Mutating a nanobody against a Helicobacter DUF2018 protein

The starting design is a nanobody modelled against the largely helical surface of a DUF2018 domain-containing protein from Helicobacter. All structures and binding effects described here are computed, not measured.

Target: MKQKIDDIELEELALEIIDMLGVALHFAGVKPENIQKAIDAYLEEIDTIDEDKPYGQKEMIEVIERLRTKKSFLFQ

Starting nanobody: EVQLVESGGGQVETGGSLRLSCQASGSISGIVLIAWFRQRPGKEREFVATIIRAIRSNTYGSSVKGRFTISRDNAKSTVYLQMNSLKPEDTAVYYCYARTLRGGSWGQGTQVTVSS

This is the structural model for those sequences.
Amino acid sequence: MKQKIDDIELEELALEIIDMLGVALHFAGVKPENIQKAIDAYLEEIDTIDEDKPYGQKEMIEVIERLRTKKSFLFQ
Amino acid sequence: EVQLVESGGGQVETGGSLRLSCQASGSISGIVLIAWFRQRPGKEREFVATIIRAIRSNTYGSSVKGRFTISRDNAKSTVYLQMNSLKPEDTAVYYCYARTLRGGSWGQGTQVTVSS
């Protein structure tokens, strides 16, 4: 089965982003069995951030720190 | 399973505007991105626009950049495609696509017809 080049590239980018987020959460202290739950929690948390504000590395770190406080059961 | 329902298609004159809606329902947890694709007559499906939630980024295909805008309303679980300055070449069936951690899901499509 062949997909359009754009479909495949978009899916690959999404998977790479998920993997890197998982790596970041691992080093932030998320338990191995909770990585998927932590990714879900991250995605929910970013929806609470003002869309007018910038969203880069600093803001991503802040989100993960909020998870450590709000969802401490996910962490070691 | 995520279910996607598109709406807002129709017929419009060259230079006109339409706004498409894609409402997501079901197991919407873990959606990484939502995208619009289109299939023009006799052509393969092609990328139009996406919101990548994990990095809060929007990306557009080169043929629509500057004319189309993707946006979302989280309270309604809805993603929009605002299409301005429409051209006959934009005539297509437009599909909503959502990619989750488990795989992708497609909507049924909505027809957009741009007349001269």
């Amino acid at each position: 089965m062949k997909q359009k080049i754009d479909d495949i590239e978009l899916e690959e980018l999404a998977l790479e982003i998920i993997d890197m987020l998982g790596v970041a959460l691992h080093f932030a202290g998320v338990k191995p069995e909770n990585i998927q739950k932590a990714i879900d929690a991250y995605l929910e948390e970013i929806d609470t951030i003002d869309e007018d504000k910038p969203y880069g590395q600093k803001e991503m770190i802040e989100v993960i720190e909020r998870l450590r406080t709000k969802k401490s059961f996910l962490f070691q | 399973e995520v279910q996607l329902v598109e709406s807002g298609g129709g017929q419009v004159e060259t230079g006109g505007s339409l706004r498409l809606s894609c409402q997501a329902s079901g197991s919407i947890s873990g959606i990484v991105l939502i995208a619009w694709f289109r299939q023009r007559p006799g052509k393969e499906r092609e990328f139009v626009a996406t919101i990548i939630r994990a990095i809060r980024s929007n990306t557009y295909g080169s043929s629509v950049k500057g004319r189309f805008t993707i946006s979302r309303d989280n309270a309604k679980s809805t993603v929009y495609l605002q299409m301005n300055s429409l051209k006959p070449e934009d005539t297509a069936v437009y599909y909503c696509y959502a990619r989750t951690l488990r795989g992708g899901s497609w909507g049924q499509g909505t027809q957009v017809t741009v007349s001269s």

Residues are numbered sequentially along each chain, not by an antibody scheme. In CDR1, Val32 rests on target Ala14 and Ile18, while Leu33 joins framework Phe37 and CDR2 Thr50 around target Leu10. Arg53 of CDR2 and framework Arg72 form salt bridges with target Asp47, and Tyr97 of CDR3 hydrogen-bonds to target Glu11. Each round mutates the best design so far, called the parent sequence.

Round 1 examines L33P/T50V, replacing two residues that lie against target Leu10. Predicted binding is greatly diminished, and the parent sequence stays. No reliable pose emerges, so any explanation is tentative, but proline removes a backbone hydrogen-bond donor and may distort CDR1.

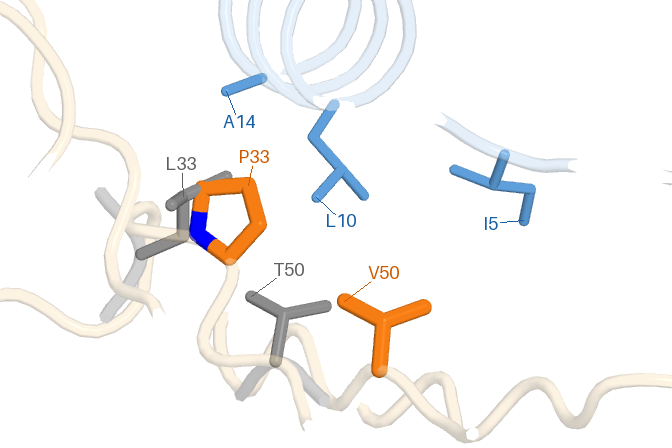
L33P/T50V near target Ile5, Leu10 and Ala14, with old side chains gray, new ones orange and target residues blue. Only one of the repeated predictions is pictured each time, with dashes for its possible hydrogen bonds; only those that persist from model to model count as bonds in the text.

Round 2 tries G30K/R99V. Gly30 in CDR1 grazes target Asp40 and Leu43, and Arg99 in CDR3 grazes target Ala14 and Leu15. Computationally, this binder compares favorably with the parent sequence, and both mutations are carried forward. Lys30 forms a salt bridge with target Asp40, and Val99 packs against target Glu11 and Ala14. Added charge pairing and a compact fit against the helix could each contribute.

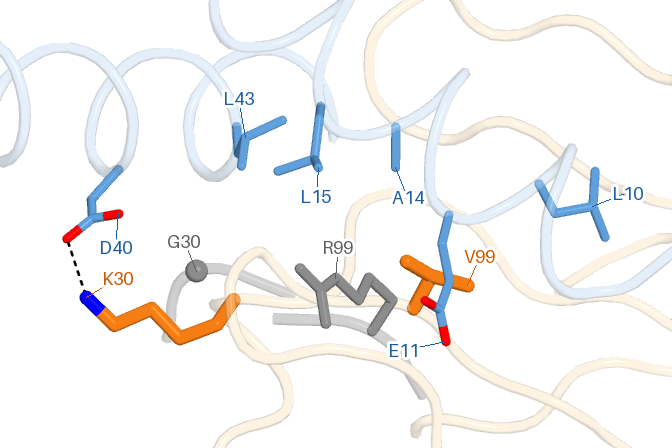
G30K/R99V with target Glu11, Ala14, Leu15, Asp40 and Leu43.

Round 3 introduces S29N/R56L. Ser29 in CDR1 skims target Leu43 and Glu44, while Arg56 in CDR2 lies on target Ile49 and Tyr55 and hydrogen-bonds to that loop's backbone. The pair preserves predicted binding and is not adopted. Asn29 stays peripheral, and Leu56 trades the hydrogen bonds for added contact with target Ile46, perhaps an even exchange.

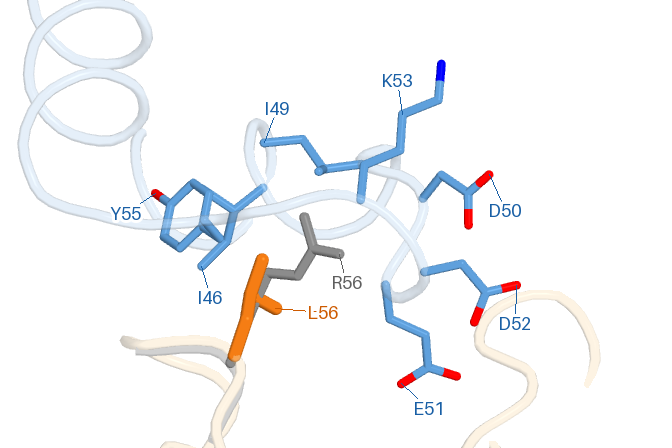
R56L with target Ile46, Ile49, Asp50, Glu51 and Tyr55.

Round 4 makes R53K/L101T. Arg53 binds target Asp47 and the backbone of target Leu43, and Leu101 in CDR3 touches target Ile18. The pair produces tighter predicted binding and enters the parent sequence. Lys53 keeps both polar interactions and adds packing on target Ile46 and Asp47, while Thr101 still reaches target Ile18. The slimmer lysine may fit better, though its effect is not isolated.

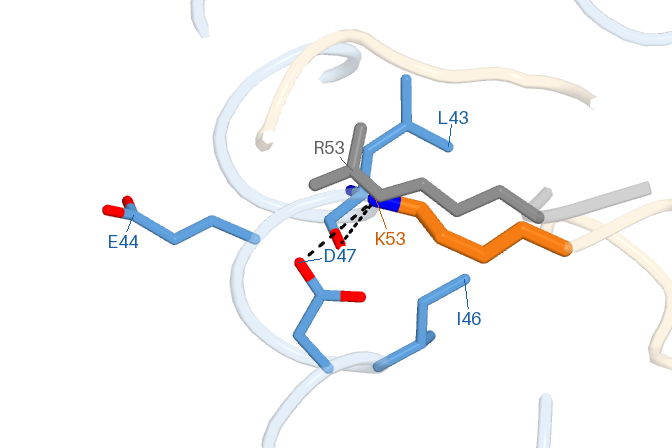
R53K with target Leu43, Ile46 and Asp47.

Round 5 tests I52V/V99L. Ile52 in CDR2 hardly reaches target Leu13 and Ile17, whereas Val99 sits on target Glu11 and Ala14. There is reason to expect much weaker binding, so the pair is dropped. Val52 remains marginal, Leu99 shifts to target Leu15, and the binder's Val32 loses target Ala14. The longer leucine may disturb how the nanobody seats on the helix.

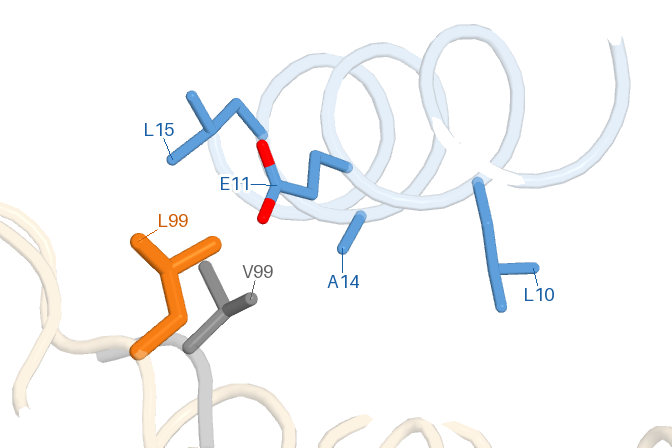
V99L with target Glu11, Ala14 and Leu15.

Round 6 examines L33I/V99D, where Leu33 covers target Leu10 and Val99 meets target Glu11 and Ala14. Modelled binding is diminished, and neither mutation is kept. Ile33 extends to target Leu13 and Ala14, but Asp99 puts a negative charge beside target Glu11. Repulsion is a plausible cost.

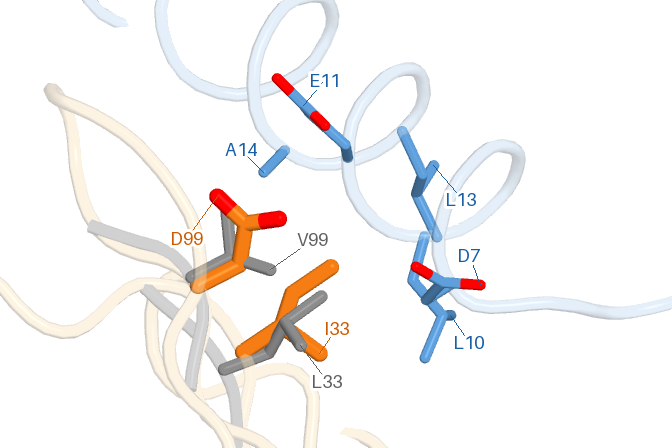
L33I/V99D with target Leu10, Glu11, Leu13 and Ala14.

Round 7 brings V32G/G104S. Val32 packs on target Ala14 and Ile18, and Gly104 in CDR3 only brushes target Glu11. Computationally, the variant binds less well than the parent sequence and is set aside. Ser104 changes little, while Gly32 holds no steady contact, probably leaving a hydrophobic patch uncovered.

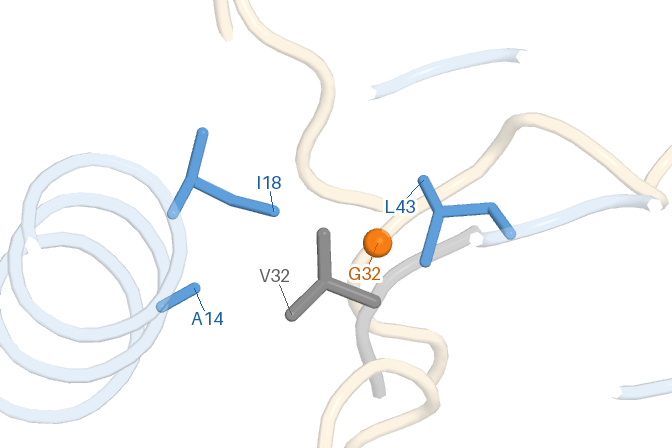
V32G with target Ala14, Ile18 and Leu43.

Round 8 tries V99R/G103I, replacing the valine on target Glu11 and Ala14 and a CDR3 glycine at the edge of target Glu11. These mutations loosen predicted binding and are discarded. Arg99 forms a salt bridge with target Glu11 but gives up target Ala14, and Ile103 finds no lasting partner. Together with round 2, this suggests that fit matters more than charge pairing at position 99.

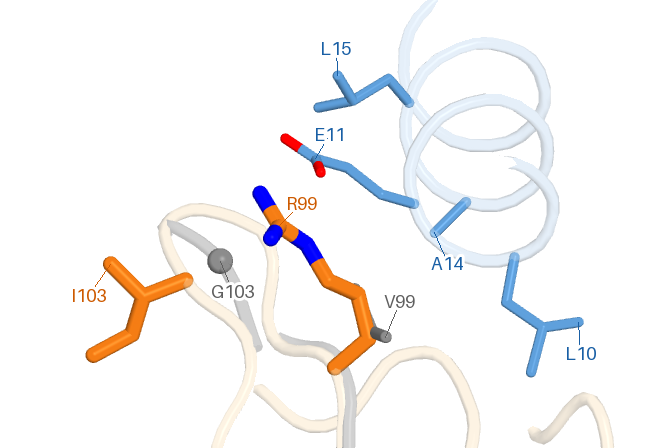
V99R/G103I with target Glu11, Ala14 and Leu15.

Round 9 makes S29D/T101M. Ser29 now rests against target Glu44, and Thr101 against target Ile18. The pair gives looser modelled binding, leaving the parent sequence unchanged. Met101 reaches target Gln36 as well, but Asp29 sits close to target Glu44, where like charges may outweigh the extra packing.

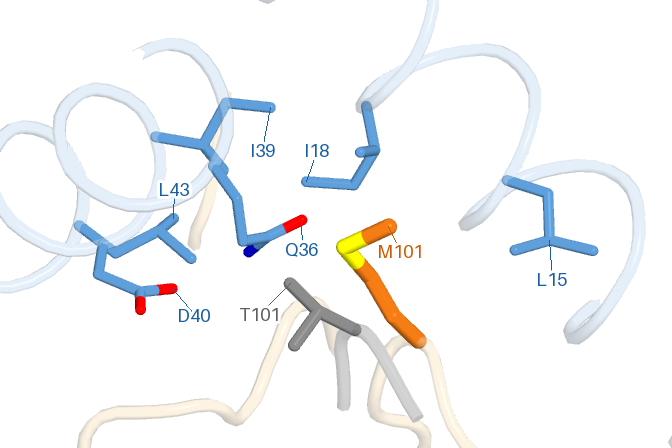
T101M with target Ile18, Gln36, Ile39 and Asp40.

Round 10 tests L33Y/Y97L. Both original residues contact target Leu10, and Tyr97 also packs on target Asp7 and hydrogen-bonds to its backbone. Binding is expected to be far weaker, and the pair is rejected. Tyr33 spreads over target Leu10, Glu11 and Ala14, but Leu97 makes no steady contact and framework Phe37 loses target Leu10. Moving the aromatic bulk appears to disrupt this cluster.

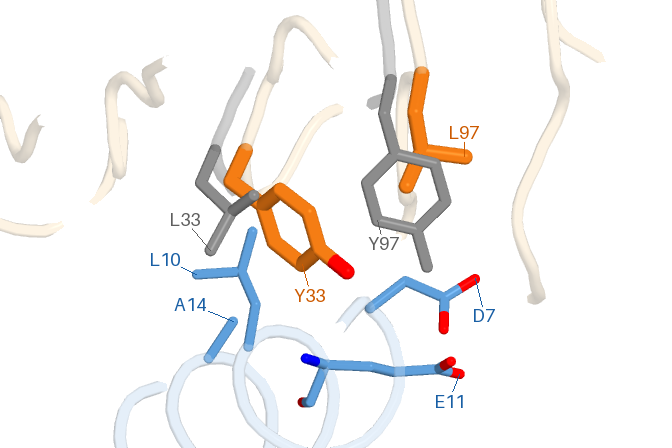
L33Y/Y97L with target Asp7, Leu10, Glu11 and Ala14.

Round 11 examines I31W/G104K. Ile31 in CDR1 makes only glancing contact with target Leu43, as Gly104 does with target Glu11. Predicted binding is enhanced, and both mutations join the parent sequence. Trp31 stays marginal, while Lys104 packs against target Glu11 and forms a salt bridge with it. The binder's Val32, Leu33 and Thr50 also gain helix contacts. The salt bridge is the most visible explanation, but an indirect role for tryptophan remains possible.

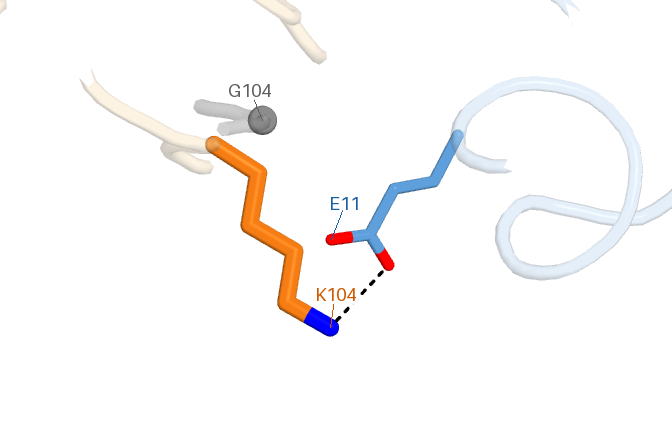
G104K with target Glu11.

Round 12 introduces S29A/V32A. Ser29 hydrogen-bonds to target Glu44, and Val32 spans target Ala14, Ile17 and Ile18. Computationally, this binder compares unfavorably with the parent sequence and is dropped. Ala29 loses the hydrogen bond, and Ala32 retains only target Ile18. As in round 7, a smaller residue at position 32 seems to underfill the patch.

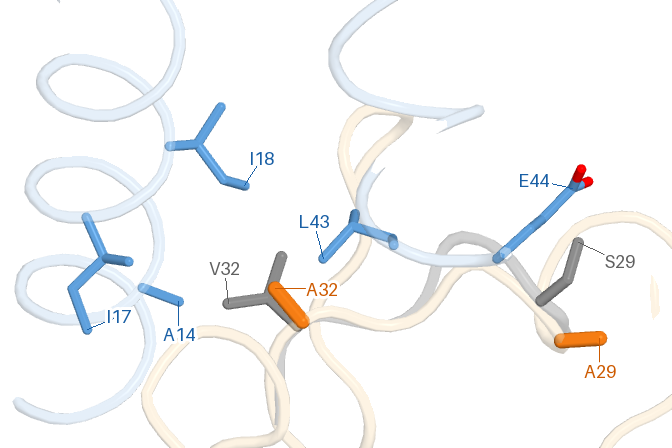
S29A/V32A with target Ala14, Ile17, Ile18 and Glu44.

Round 13 tries I52L/R56D. Ile52 skims target Leu13 and Ile17, while Arg56 lies on target Tyr55 and bonds to the backbone of target Glu51 and Lys53. The mutations loosen predicted binding and are not retained. Leu52 gains packing on target Leu13, but Asp56 nearly leaves the interface, and framework Arg72 loses its salt bridge to target Glu51. Aspartate cannot donate hydrogen bonds and probably suits this acidic loop poorly.

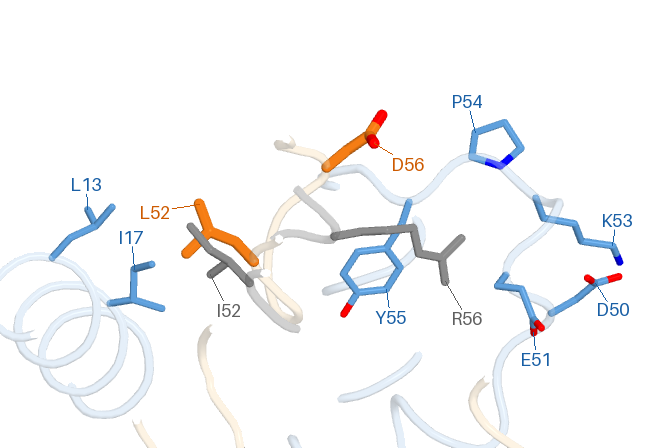
I52L/R56D with target Leu13, Ile17, Glu51, Lys53 and Tyr55.

Round 14 makes K53Y/R56L. The binder's Lys53 engages target Leu43, Ile46 and Asp47, and Arg56 holds the loop around target Tyr55. The pair produces far looser predicted binding and is discarded. Tyr53 merely brushes target Ile46, with no salt bridge or hydrogen bond, while Leu56 packs on target Ile49 and Tyr55. Since R56L was tolerated in round 3, albeit in another background, losing the lysine is the likelier cause.

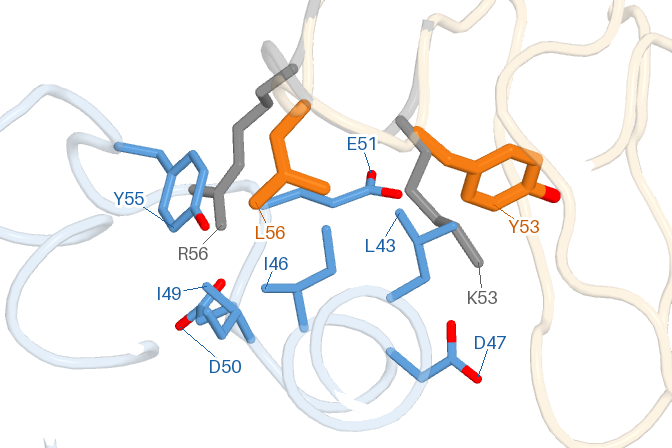
K53Y/R56L with target Leu43, Ile46, Asp47, Ile49 and Tyr55.

Round 15 tests A54R/R56L. Ala54 in CDR2 lightly touches target Ile17, Leu43, Ile46, Tyr55 and Met60, beside the loop-binding Arg56. There is reason to expect weaker binding, so the parent sequence stands. Arg54 packs on target Ile46, Ile49 and Tyr55 and bonds to the loop backbone, but Leu56 disengages and the binder's Ile55 loses target Ile17. The large arginine may gain its contacts by displacing its neighbors.

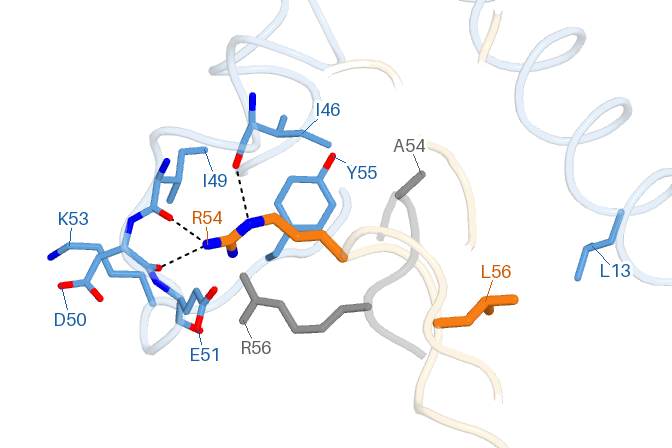
A54R/R56L with target Ile46, Ile49, Asp50 and Tyr55, the old binder laid onto the new pose.

Round 16 examines S29N/R56N, changing the hydrogen-bond partners of target Glu44 and of the target Glu51 and Lys53 backbone. Modelled binding is essentially unaffected, and the pair is not adopted. Asn29 has no steady contact, but Asn56 keeps both backbone bonds and the packing on target Tyr55. Position 56 apparently does not need a positive charge.

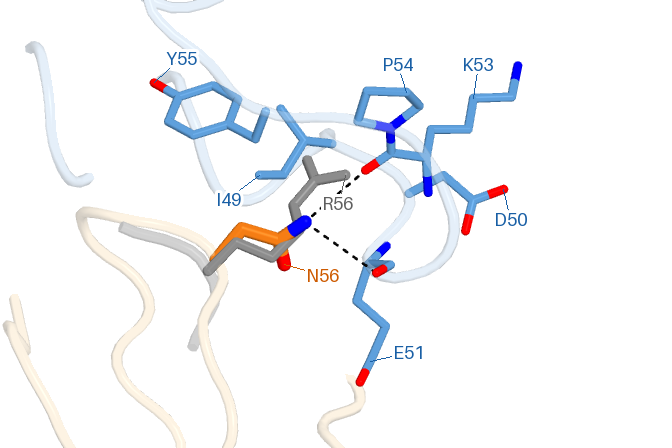
R56N with target Glu51, Lys53 and Tyr55.

Round 17 brings I55L/T59I in CDR2, where Ile55 rests on target Ile17 and Thr59 grazes target Ile5. Computationally, the variant binds comparably to the parent sequence, which is retained. Both replacements reproduce the old contacts, probably explaining the tie.

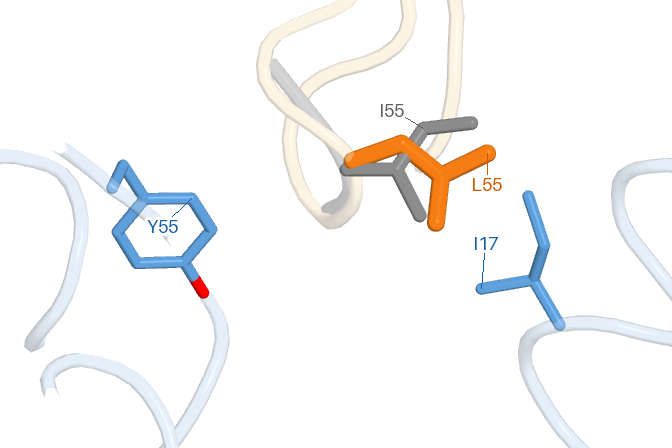
I55L with target Ile17 and Tyr55.

Round 18 tries T50I/V99L. Thr50 touches target Leu10, and Val99 touches target Glu11 and Ala14. The mutations sharply loosen predicted binding and are rejected. Ile50 still meets target Leu10, but framework Phe37 loses it, and Leu99 again exchanges target Ala14 for Leu15. Two large losses with different partners cast suspicion on V99L, although crowding by Ile50 may contribute.

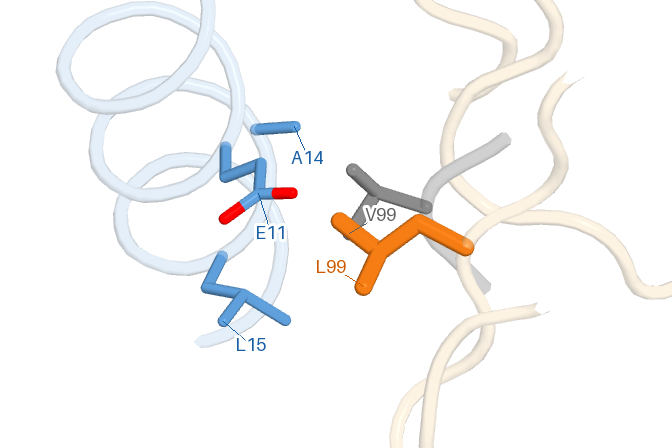
V99L with target Glu11, Ala14 and Leu15.

Round 19 makes L33I/Y97H. Leu33 packs on target Leu10 and Ala14, and Tyr97 on target Asp7 and Leu10. The pair gives much looser predicted binding and is not kept. Ile33 adds target Leu13, while His97 hydrogen-bonds to target Glu11 but loses the tyrosine's packing and backbone bond. That loss may be costly, though every variant lacking Tyr97 also changes Leu33.

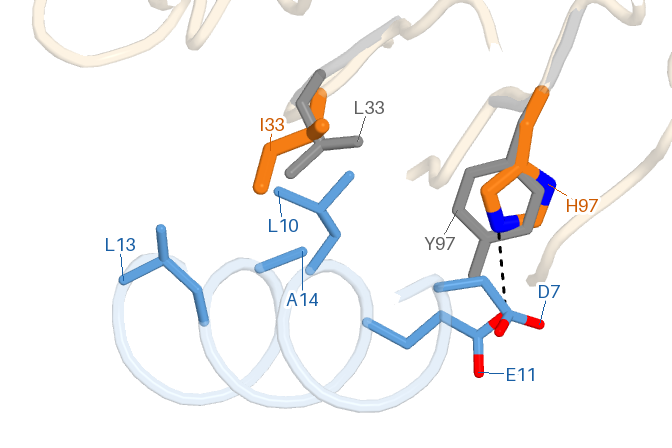
L33I/Y97H with target Asp7, Leu10, Glu11, Leu13 and Ala14.

The best design is the one from round 11, carrying G30K/I31W/R53K/R99V/L101T/G104K. It has a confidently modelled interface and is predicted to bind far better than the start.

Final nanobody: EVQLVESGGGQVETGGSLRLSCQASGSISKWVLIAWFRQRPGKEREFVATIIKAIRSNTYGSSVKGRFTISRDNAKSTVYLQMNSLKPEDTAVYYCYAVTTRGKSWGQGTQVTVSS

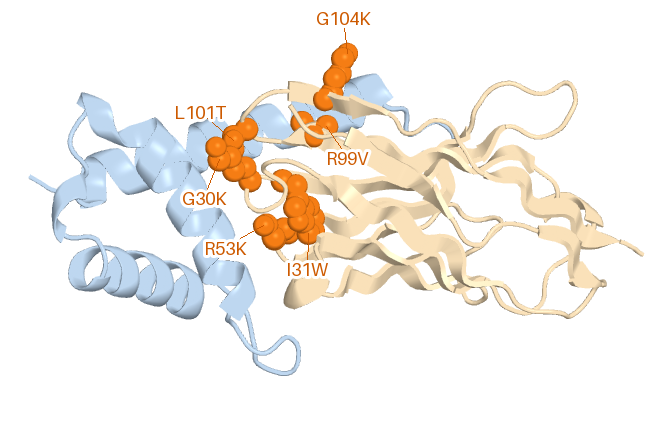
The final complex, target pale blue and binder pale orange, with side chains that differ from the start as orange spheres.

The predictions favor close-fitting cover of the target's Leu10, Ala14, Ile17 and Ile18. The binder supplies this with valines at 32 and 99, Leu33, Thr50, isoleucine or leucine at 55, and the aromatic Phe37, Phe47 and Tyr97. Around that core, they favor positive charges facing target acids: Lys104 at Glu11, Lys53 at Asp47, Arg72 at Asp47 and Glu51, and Lys30 near Asp40, which also accepts a hydrogen bond from the binder's Thr101. Binder position 56 tolerates arginine, asparagine or, in one background, leucine.

Because mutations came in pairs, individual preferences remain inferences. The predictions argue against aspartate at binder positions 29, 56 and 99, shrinking Val32, enlarging Ala54 or Val99, and replacing Leu33 or Tyr97. They also discourage giving up the positive charge at binder position 53. Extra contacts seem to help only when the existing fit survives.